User: A histidine on one helix of my target lies against several side chains of a nanobody. The target is a resolvase/invertase-type recombinase catalytic domain-containing protein from Kitasatospora indigofera.

Target sequence: MLQEPPHLPVGRVSVALYVVTNDPTLAEALAEHCRRYAEAREWDVAVCAEDQLPEQPLDQRTGWNSVTAALSGGSASGIVTWTRSMVAATGDSWDQLAALVADRGAFLAAAALDTPDGRTHLAQ

Starting nanobody: QVQLQESGGGLVQAGGSLRLSCVASGRISDNDLDVWFRQAPGKERKFVAAIFKSKTSYAESVKGRFTISRDNAKNTVHLQMNSLKPEDTAVYYCHSIDFDPYEDYWGKGTQVTVSS

The predicted pose of the binder on its target:
């Protein structure tokens, strides 16, 4: 008789939070929104990073480098930012970034516009 | 539950002003994060301005022309829009995030059209 299989361990998704603003009090509020977005999906938060200049190229941003390091190191498998404009100037550059993140086996989400299943969150 | 309703949109000539209001059906406070977004036809929704504990942040394209404010006694968030340009034409949405308990709300939007 086959024995029942053991319960497989269920790993929680772990994410890096990332926000961009030049005001530390606002940064705290935006990061909290991203944290609650993740918590609603039962995602753990591995790192929370921020930058101050949305016009600065991503590869020059210290906070963004912390986020990409968390992906490369395996401590996070997703990035939650607040709005798309924090990491992408256009819809095309957002799509390009999401594809790069997906190539690493991770995902990119914008908490202010996304639902838990990736649909836009609009109040009616 | 809280509902948000924008008002104050309309048609205005370039260089003109409009004042948008977002009225909440429930109490709002300085501990809420309140945000204005806008969406131009065929474009994605974009950040305009945010306010939290009297601290404000603005998209670069509106700095110096737009001012966000909150009137807690009236449960209202405002966006004062001055020196309007045709590129400001969009549907403007208010968004409110309550952190205790966590809930977020969107308004239905109000149209702003700036003619040249």
């Amino acid at each position: 008789m086959l024995q029942e299989p053991p319960h497989l361990p269920v790993g929680r998704v772990s994410v890096a939070l990332y926000v961009v603003t030049n005001d530390p009090t606002l940064a705290e509020a935006l990061a909290e929104h991203c944290r609650r977005y993740a918590e609603a999906r039962e995602w753990d938060v591995a790192v929370c990073a921020e930058d101050q200049l949305p016009e600065q190229p991503l590869d020059q941003r210290t906070g963004w480098n912390s986020v990409t390091a968390a992906l490369s190191g395996g401590s996070a498998s997703g990035i939650v930012t607040w709005t798309r404009s924090m990491v992408a100037a256009t819809g095309d550059s957002w799509d390009q970034l999401a594809a790069l993140v997906a190539d690493r086996g991770a995902f990119l989400a914008a908490a202010a516009l996304d639902t838990p299943d990736g649909r836009t969150h609009l109040a009616q | 539950q809280v509902q948000l309703q924008e008002s104050g949109g309309g048609l205005v000539q370039a260089g003109g002003s409009l004042r948008l209001s977002c009225v909440a059906s429930g109490r709002i406070s300085d501990n809420d994060l309140d945000v204005w977004f806008r969406q131009a036809p065929g474009k994605e929704r974009k950040f305009v301005a945010a306010i939290f504990k009297s601290k404000t942040s603005y998209a670069e394209s509106v700095k110096g022309r737009f001012t966000i404010s909150r009137d807690n006694a009236k449960n209202t968030v405002h966006l004062q829009m001055n020196s309007l340009k045709p590129e400001d034409t969009a549907v403007y949405y208010c968004h409110s995030i309550d952190f205790d308990p966590y809930e977020d709300y969107w308004g239905k939007g109000t149209q702003v059209t700036v003619s040249s």

How do they meet?

Model: That histidine is the target's His33, numbering each chain sequentially rather than by an antibody scheme. The binder's Ile97, Phe99 and Tyr102, all in CDR3, gather around it. CDR1 meets the target's Leu30, CDR2 lies along its Thr25 and Leu26, and framework phenylalanines rest on its Trp82. These structures and the binding effects that follow, however believable, are computed rather than measured.

User: As a first step, does Ile97Val reduce the binder's affinity?

Model: No, predicted affinity increases. This CDR3 residue rests against the target's His33 before and after the mutation. Valine keeps the branched, nonpolar shape with one carbon fewer, which may fit more comfortably beside the ring. This variant becomes the running best.

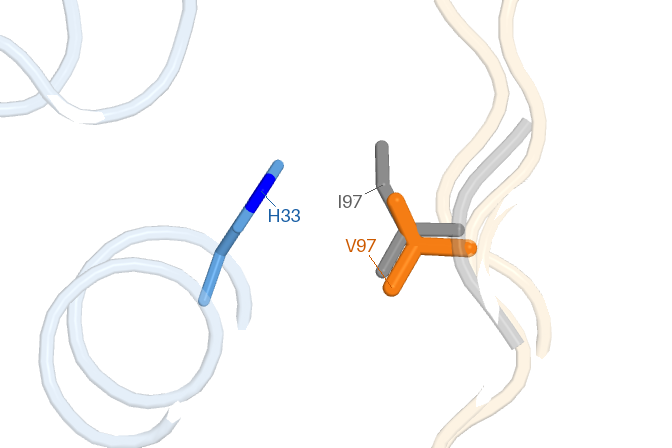
Ile97Val beside the target's His33, with the old side chain in gray, the new one in orange and the target in blue. Each close-up shows one of several predicted models, with close polar atoms joined by dashes; a bond that most other predictions lack is treated as absent in the text.

User: If Ala50Pro is added, is it worth keeping?

Model: Yes, modelled binding improves, so it is carried forward. Alanine at this CDR2 position only grazes the target's Leu26, whereas proline sits against it, probably because its ring offers more nonpolar surface. The binder's Lys46 also gains a hydrogen bond to the backbone of the target's Ala89.

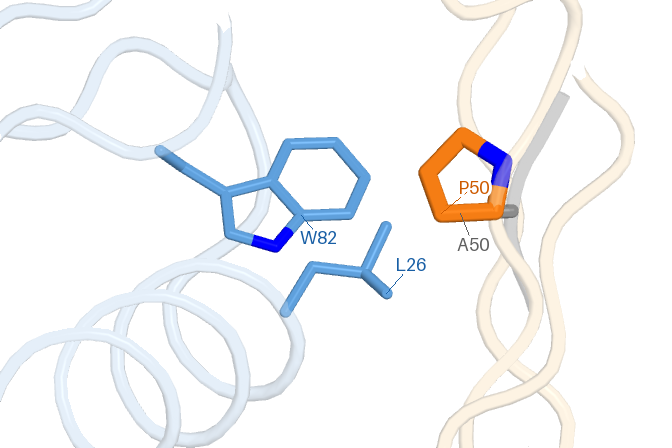
Ala50Pro with the target's Leu26 and Trp82.

User: Is complex formation favoured or disfavoured by Phe99Ile?

Model: Strongly disfavoured in the prediction, so phenylalanine stays. Its ring reaches from CDR3 to the target's Glu32 and His33, while isoleucine meets only His33. The binder shifts, its Phe37 leaves the target's Ala112 and Leu113, and its Lys46 hydrogen bond disappears. Being hydrophobic seems insufficient here without a broad, flat face.

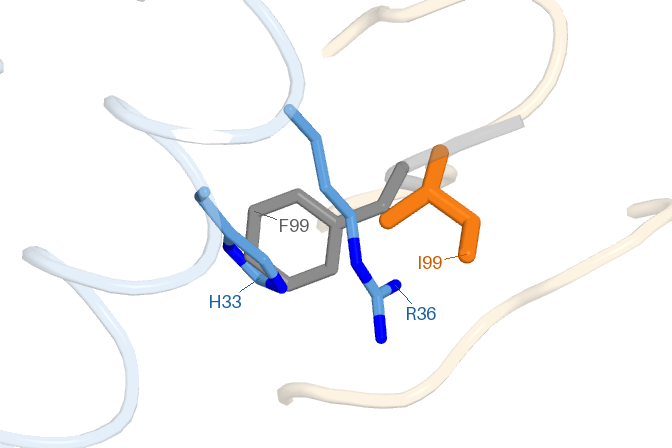
Phe99Ile near the target's His33 and Arg36, with the old binder laid onto the new pose.

User: Would the binder bind better or worse after Leu33Tyr?

Model: Far worse, by the prediction, and the running best is unchanged. Leucine in CDR1 makes a nonpolar contact with the target's Leu30, but the tyrosine variant cannot be placed reliably. The larger ring and its hydroxyl may not suit that spot.

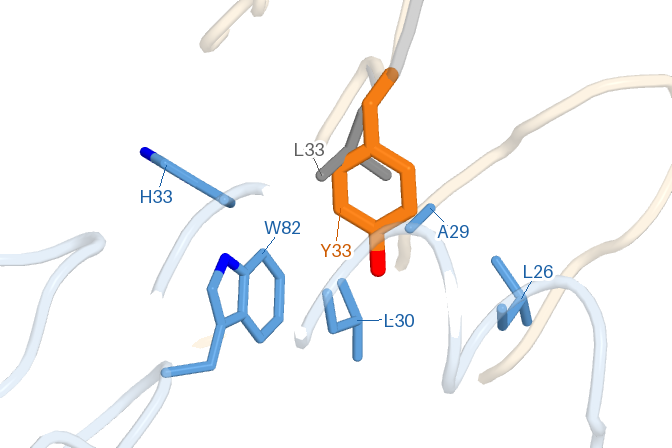
Leu33Tyr laid onto the earlier design's pose, near the target's Leu30, His33 and Trp82.

User: Does Leu33His/Pro50Gln lower affinity?

Model: Yes, computed affinity falls sharply, and neither mutation is kept. The binder's Leu33 and Pro50 cover the target's Leu30 and Leu26 respectively, and with both replaced no convincing arrangement emerges. Polar groups plausibly make poor partners for those leucines, though this step cannot divide the blame.

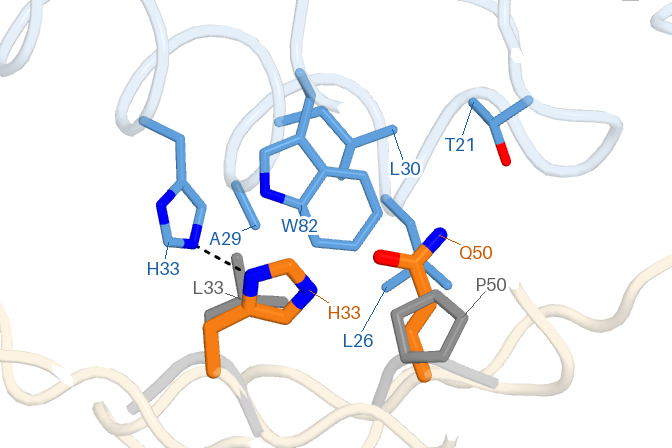
Leu33His/Pro50Gln among target residues including Leu26, Leu30, His33 and Trp82.

User: Would Thr56Leu be worth adopting?

Model: No, binding is expected to decline greatly. Threonine in CDR2 just brushes the target's Leu26, and leucine makes only glancing contact with Leu26 and Asp23. These contacts do not explain so large a loss.

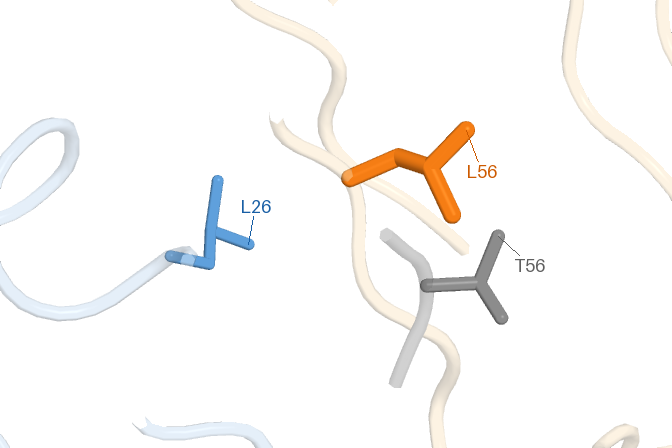
Thr56Leu beside the target's Leu26.

User: Does Pro50His favour or disfavour the complex?

Model: It heavily disfavours the modelled complex, so proline remains. Where proline nestles against the target's Leu26, histidine leaves the binder without a dependable placement. Since alanine is tolerated and proline improves on it, the position probably needs something small and nonpolar.

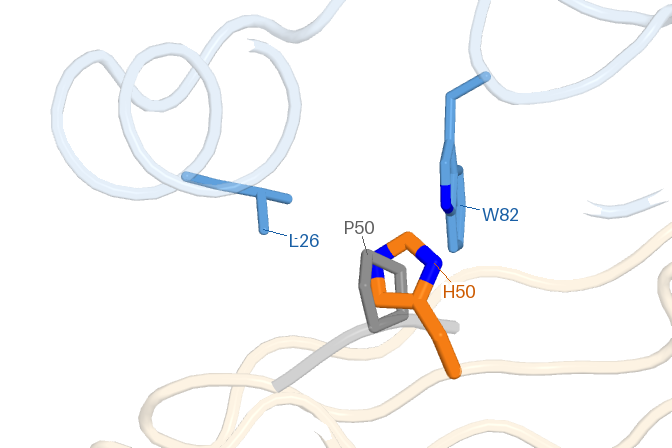
Pro50His with the target's Leu26 and Trp82.

User: Is binding better or worse after Leu33Pro/Tyr102His?

Model: Predicted binding is much worse, and the pair is dropped. In the running best, Leu33 touches the target's Leu30, while Tyr102 lies against the target's His33 and Arg36 and hydrogen-bonds to that histidine. The variant's position on the target is uncertain. Proline might distort CDR1, and histidine lacks tyrosine's reach, but either or both could be responsible.

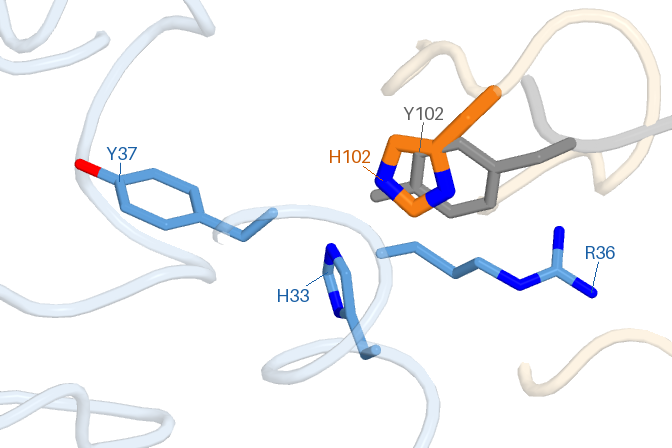
Tyr102His laid onto the earlier design's pose, near the target's His33, Arg36 and Tyr37.

User: Does Phe99Asn cost the binder affinity?

Model: Yes, a great deal of predicted affinity, so it is set aside. Phenylalanine covers the target's Glu32 and His33, whereas the asparagine variant yields no trustworthy complex. A small amide presumably cannot replace the ring's surface, in keeping with the isoleucine result.

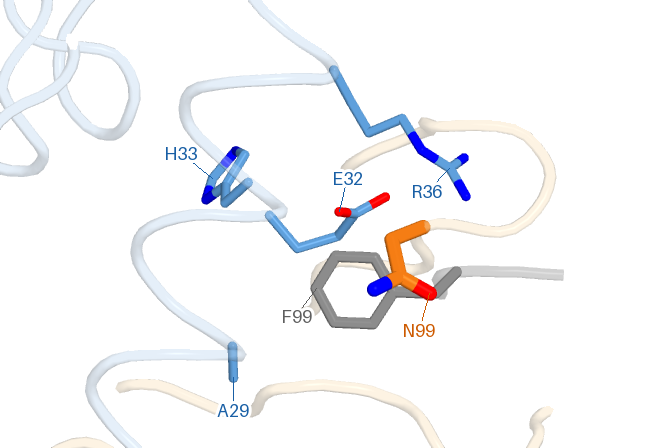
Phe99Asn laid onto the earlier design's pose, by the target's Ala29, Glu32, His33 and Arg36.

User: If Tyr105Trp is adopted, does it earn its place?

Model: Yes, computed binding improves, and it joins the running best. Neither side chain at this CDR3 position touches the target consistently, so the effect may be indirect, through the shape of the loop. The binder's Phe99 now leans on the target's Arg36, and its Tyr102 on the target's Tyr37. Those gains apparently outweigh losing the binder's Lys46 hydrogen bond and bringing its Asp104 near the target's Asp117, another negative charge.

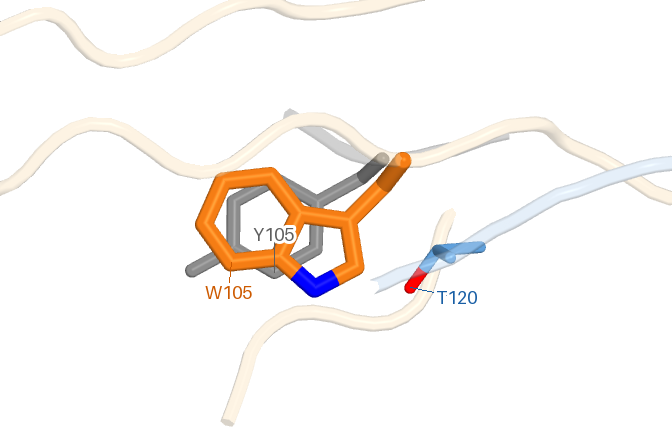
Tyr105Trp with the target's Thr120.

User: Is association favoured or disfavoured by Tyr102Asp?

Model: Strongly disfavoured, the prediction says, so tyrosine is retained. From CDR3 it contacts the target's His33, Arg36, Tyr37 and Arg119, with a hydrogen bond to His33. Aspartate keeps only the Arg36 contact. The binder's Phe99 picks up the target's Ala29, and its Asp104 is no longer close to the target's Asp117, but these changes do not compensate. An acid might look attractive near arginines, yet the ring's coverage seems to matter more.

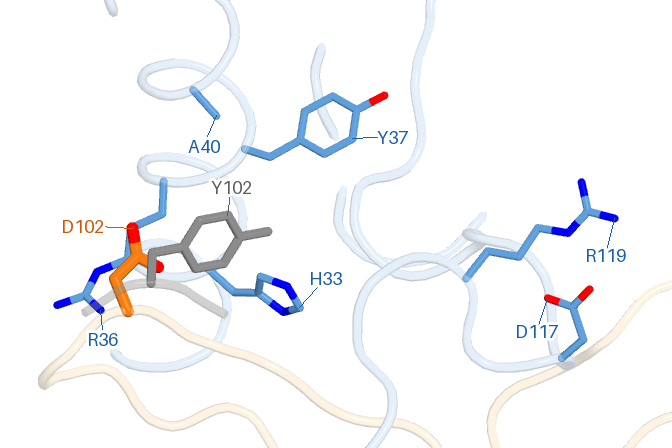
Tyr102Asp among target residues including His33, Arg36, Tyr37 and Arg119.

User: After Leu33Val, would the nanobody bind better or worse?

Model: Far worse, as modelled, and leucine stays. In the running best it reaches the target's Leu30 and Trp82, but with valine no reliable binding arrangement appears. Since both shorter valine and bulkier tyrosine fare badly, the site probably demands a close match in size and shape.

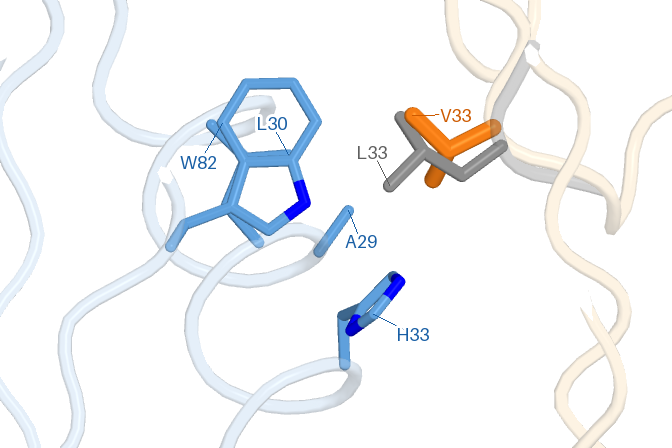
Leu33Val with the target's Ala29, Leu30, His33 and Trp82.

User: Does Trp105Gln reduce affinity?

Model: Yes, affinity is predicted to decrease, so tryptophan is kept. Again neither residue has a persistent target contact. However, the binder's Phe99 stops leaning on the target's Arg36, its Tyr102 leaves the target's Tyr37, and its Asp104 moves away from the target's Asp117. This undoes much of what comes with tryptophan, supporting the idea that the large ring helps position CDR3.

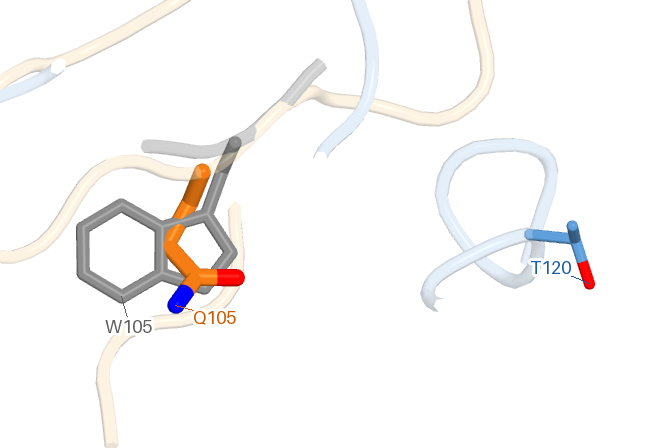
Trp105Gln with the target's Thr120.

User: Is Ser57Tyr/Asp104Glu worth keeping for binding purposes?

Model: Yes, predicted binding improves, and both mutations enter the running best. In CDR2, serine only skims the target's Thr21, Asn22 and Leu26, while tyrosine presses against them and reaches Val20. In CDR3, aspartate sits near the target's like-charged Asp117. The longer glutamate instead touches and hydrogen-bonds to the target's His33, and its backbone pairs with that of the target's Arg119 and His121.

The binder's Pro50 also gains the target's Leu30, although Tyr102 gives up its hydrogen bond to the target's His33 and its contact with Tyr37. Both mutations look useful, but this step isolates neither.

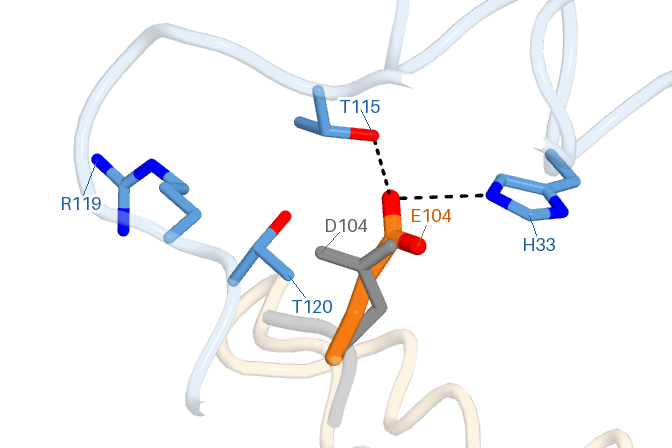
Asp104Glu with the target's His33, Thr115, Arg119 and Thr120.

User: Is complex formation favoured or disfavoured by Phe99Asp?

Model: Greatly disfavoured in the prediction, so the running best stands. Aspartate preserves the backbone hydrogen bond to the target's Arg36 and adds a salt bridge with it. But the ring's packing against the target's Glu32, His33 and Arg36 is gone, and the binder's Pro50 loses the target's Leu30. A charge pair seems a poor trade for that aromatic surface.

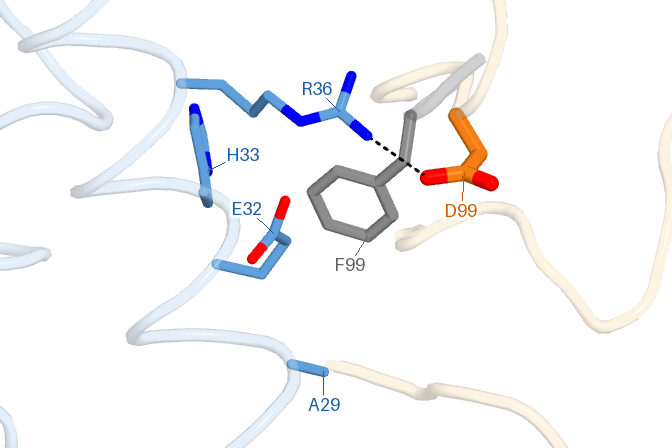
Phe99Asp with the target's Ala29, Glu32, His33 and Arg36.

User: Does the binder do better or worse with Thr56Pro?

Model: It is expected to bind worse, so threonine remains. Threonine lightly touches the target's Asn22 and Leu26, while proline makes no lasting contact. Nearby, the binder's Pro50 loses the target's Leu30 and Trp82, and its Tyr57 loses the target's Thr21, although its Tyr102 gains the target's Ala40. As leucine is also unfavourable, threonine may support the CDR2 shape that presents its neighbours.

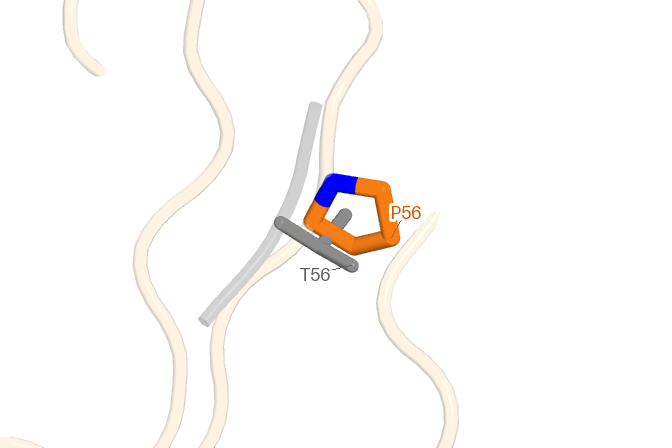
Thr56Pro with the old binder laid onto the new pose and no target residue close enough to be drawn.

User: Does Phe52Leu weaken affinity?

Model: Yes, computed affinity drops, and the mutation is left out. Phenylalanine in CDR2 spans the target's Thr25 and Ala29, a helical turn apart. Leucine holds only Ala29, suggesting that it is too small to bridge them.

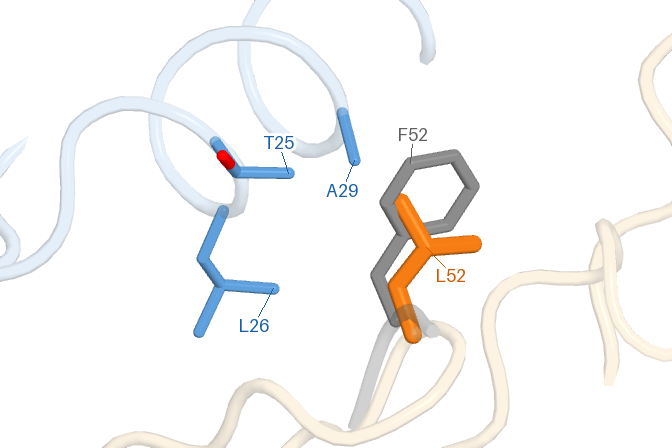
Phe52Leu with the target's Thr25, Leu26 and Ala29.

User: Which design comes out best overall?

Model: The one carrying Ala50Pro/Ser57Tyr/Ile97Val/Asp104Glu/Tyr105Trp. It is predicted to bind far better than the starting nanobody, and its interface is modelled with confidence.

Its sequence: QVQLQESGGGLVQAGGSLRLSCVASGRISDNDLDVWFRQAPGKERKFVAPIFKSKTYYAESVKGRFTISRDNAKNTVHLQMNSLKPEDTAVYYCHSVDFDPYEEWWGKGTQVTVSS

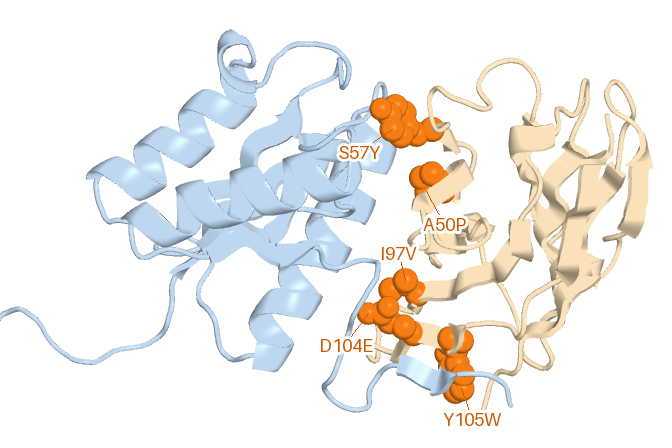
The whole final complex, with the target in pale blue, the binder in pale orange and the side chains that differ from the start as orange spheres.

User: What does this target want from a binder?

Model: The predictions favour closely fitted nonpolar and aromatic side chains along the target helix from Thr25 to Arg36. Against the target's Leu26 and Leu30, they favour leucine at binder position 33 and a compact proline at 50, with the binder's Phe52 bridging the target's Thr25 and Ala29. Around the target's His33, they favour valine at binder position 97 and aromatic rings at 99 and 102.

The binder's Tyr57 and Glu104 are favoured as a pair, bringing wider packing and new hydrogen bonds. Its Thr56 and Trp105 seem to help through loop shape, though Trp105 also touches the target's His121 in the final complex. The framework contributes contacts that no step tests, including Phe47 on the target's Trp82 and a salt bridge from Glu44 to the target's Arg84.

On the binder, the predictions argue against resizing Leu33, putting a bulky polar residue at 50, shrinking Phe52 or Trp105, and placing leucine or proline at 56. They also weigh heavily against trading the rings at 99 and 102 for acids, even with a target arginine within reach.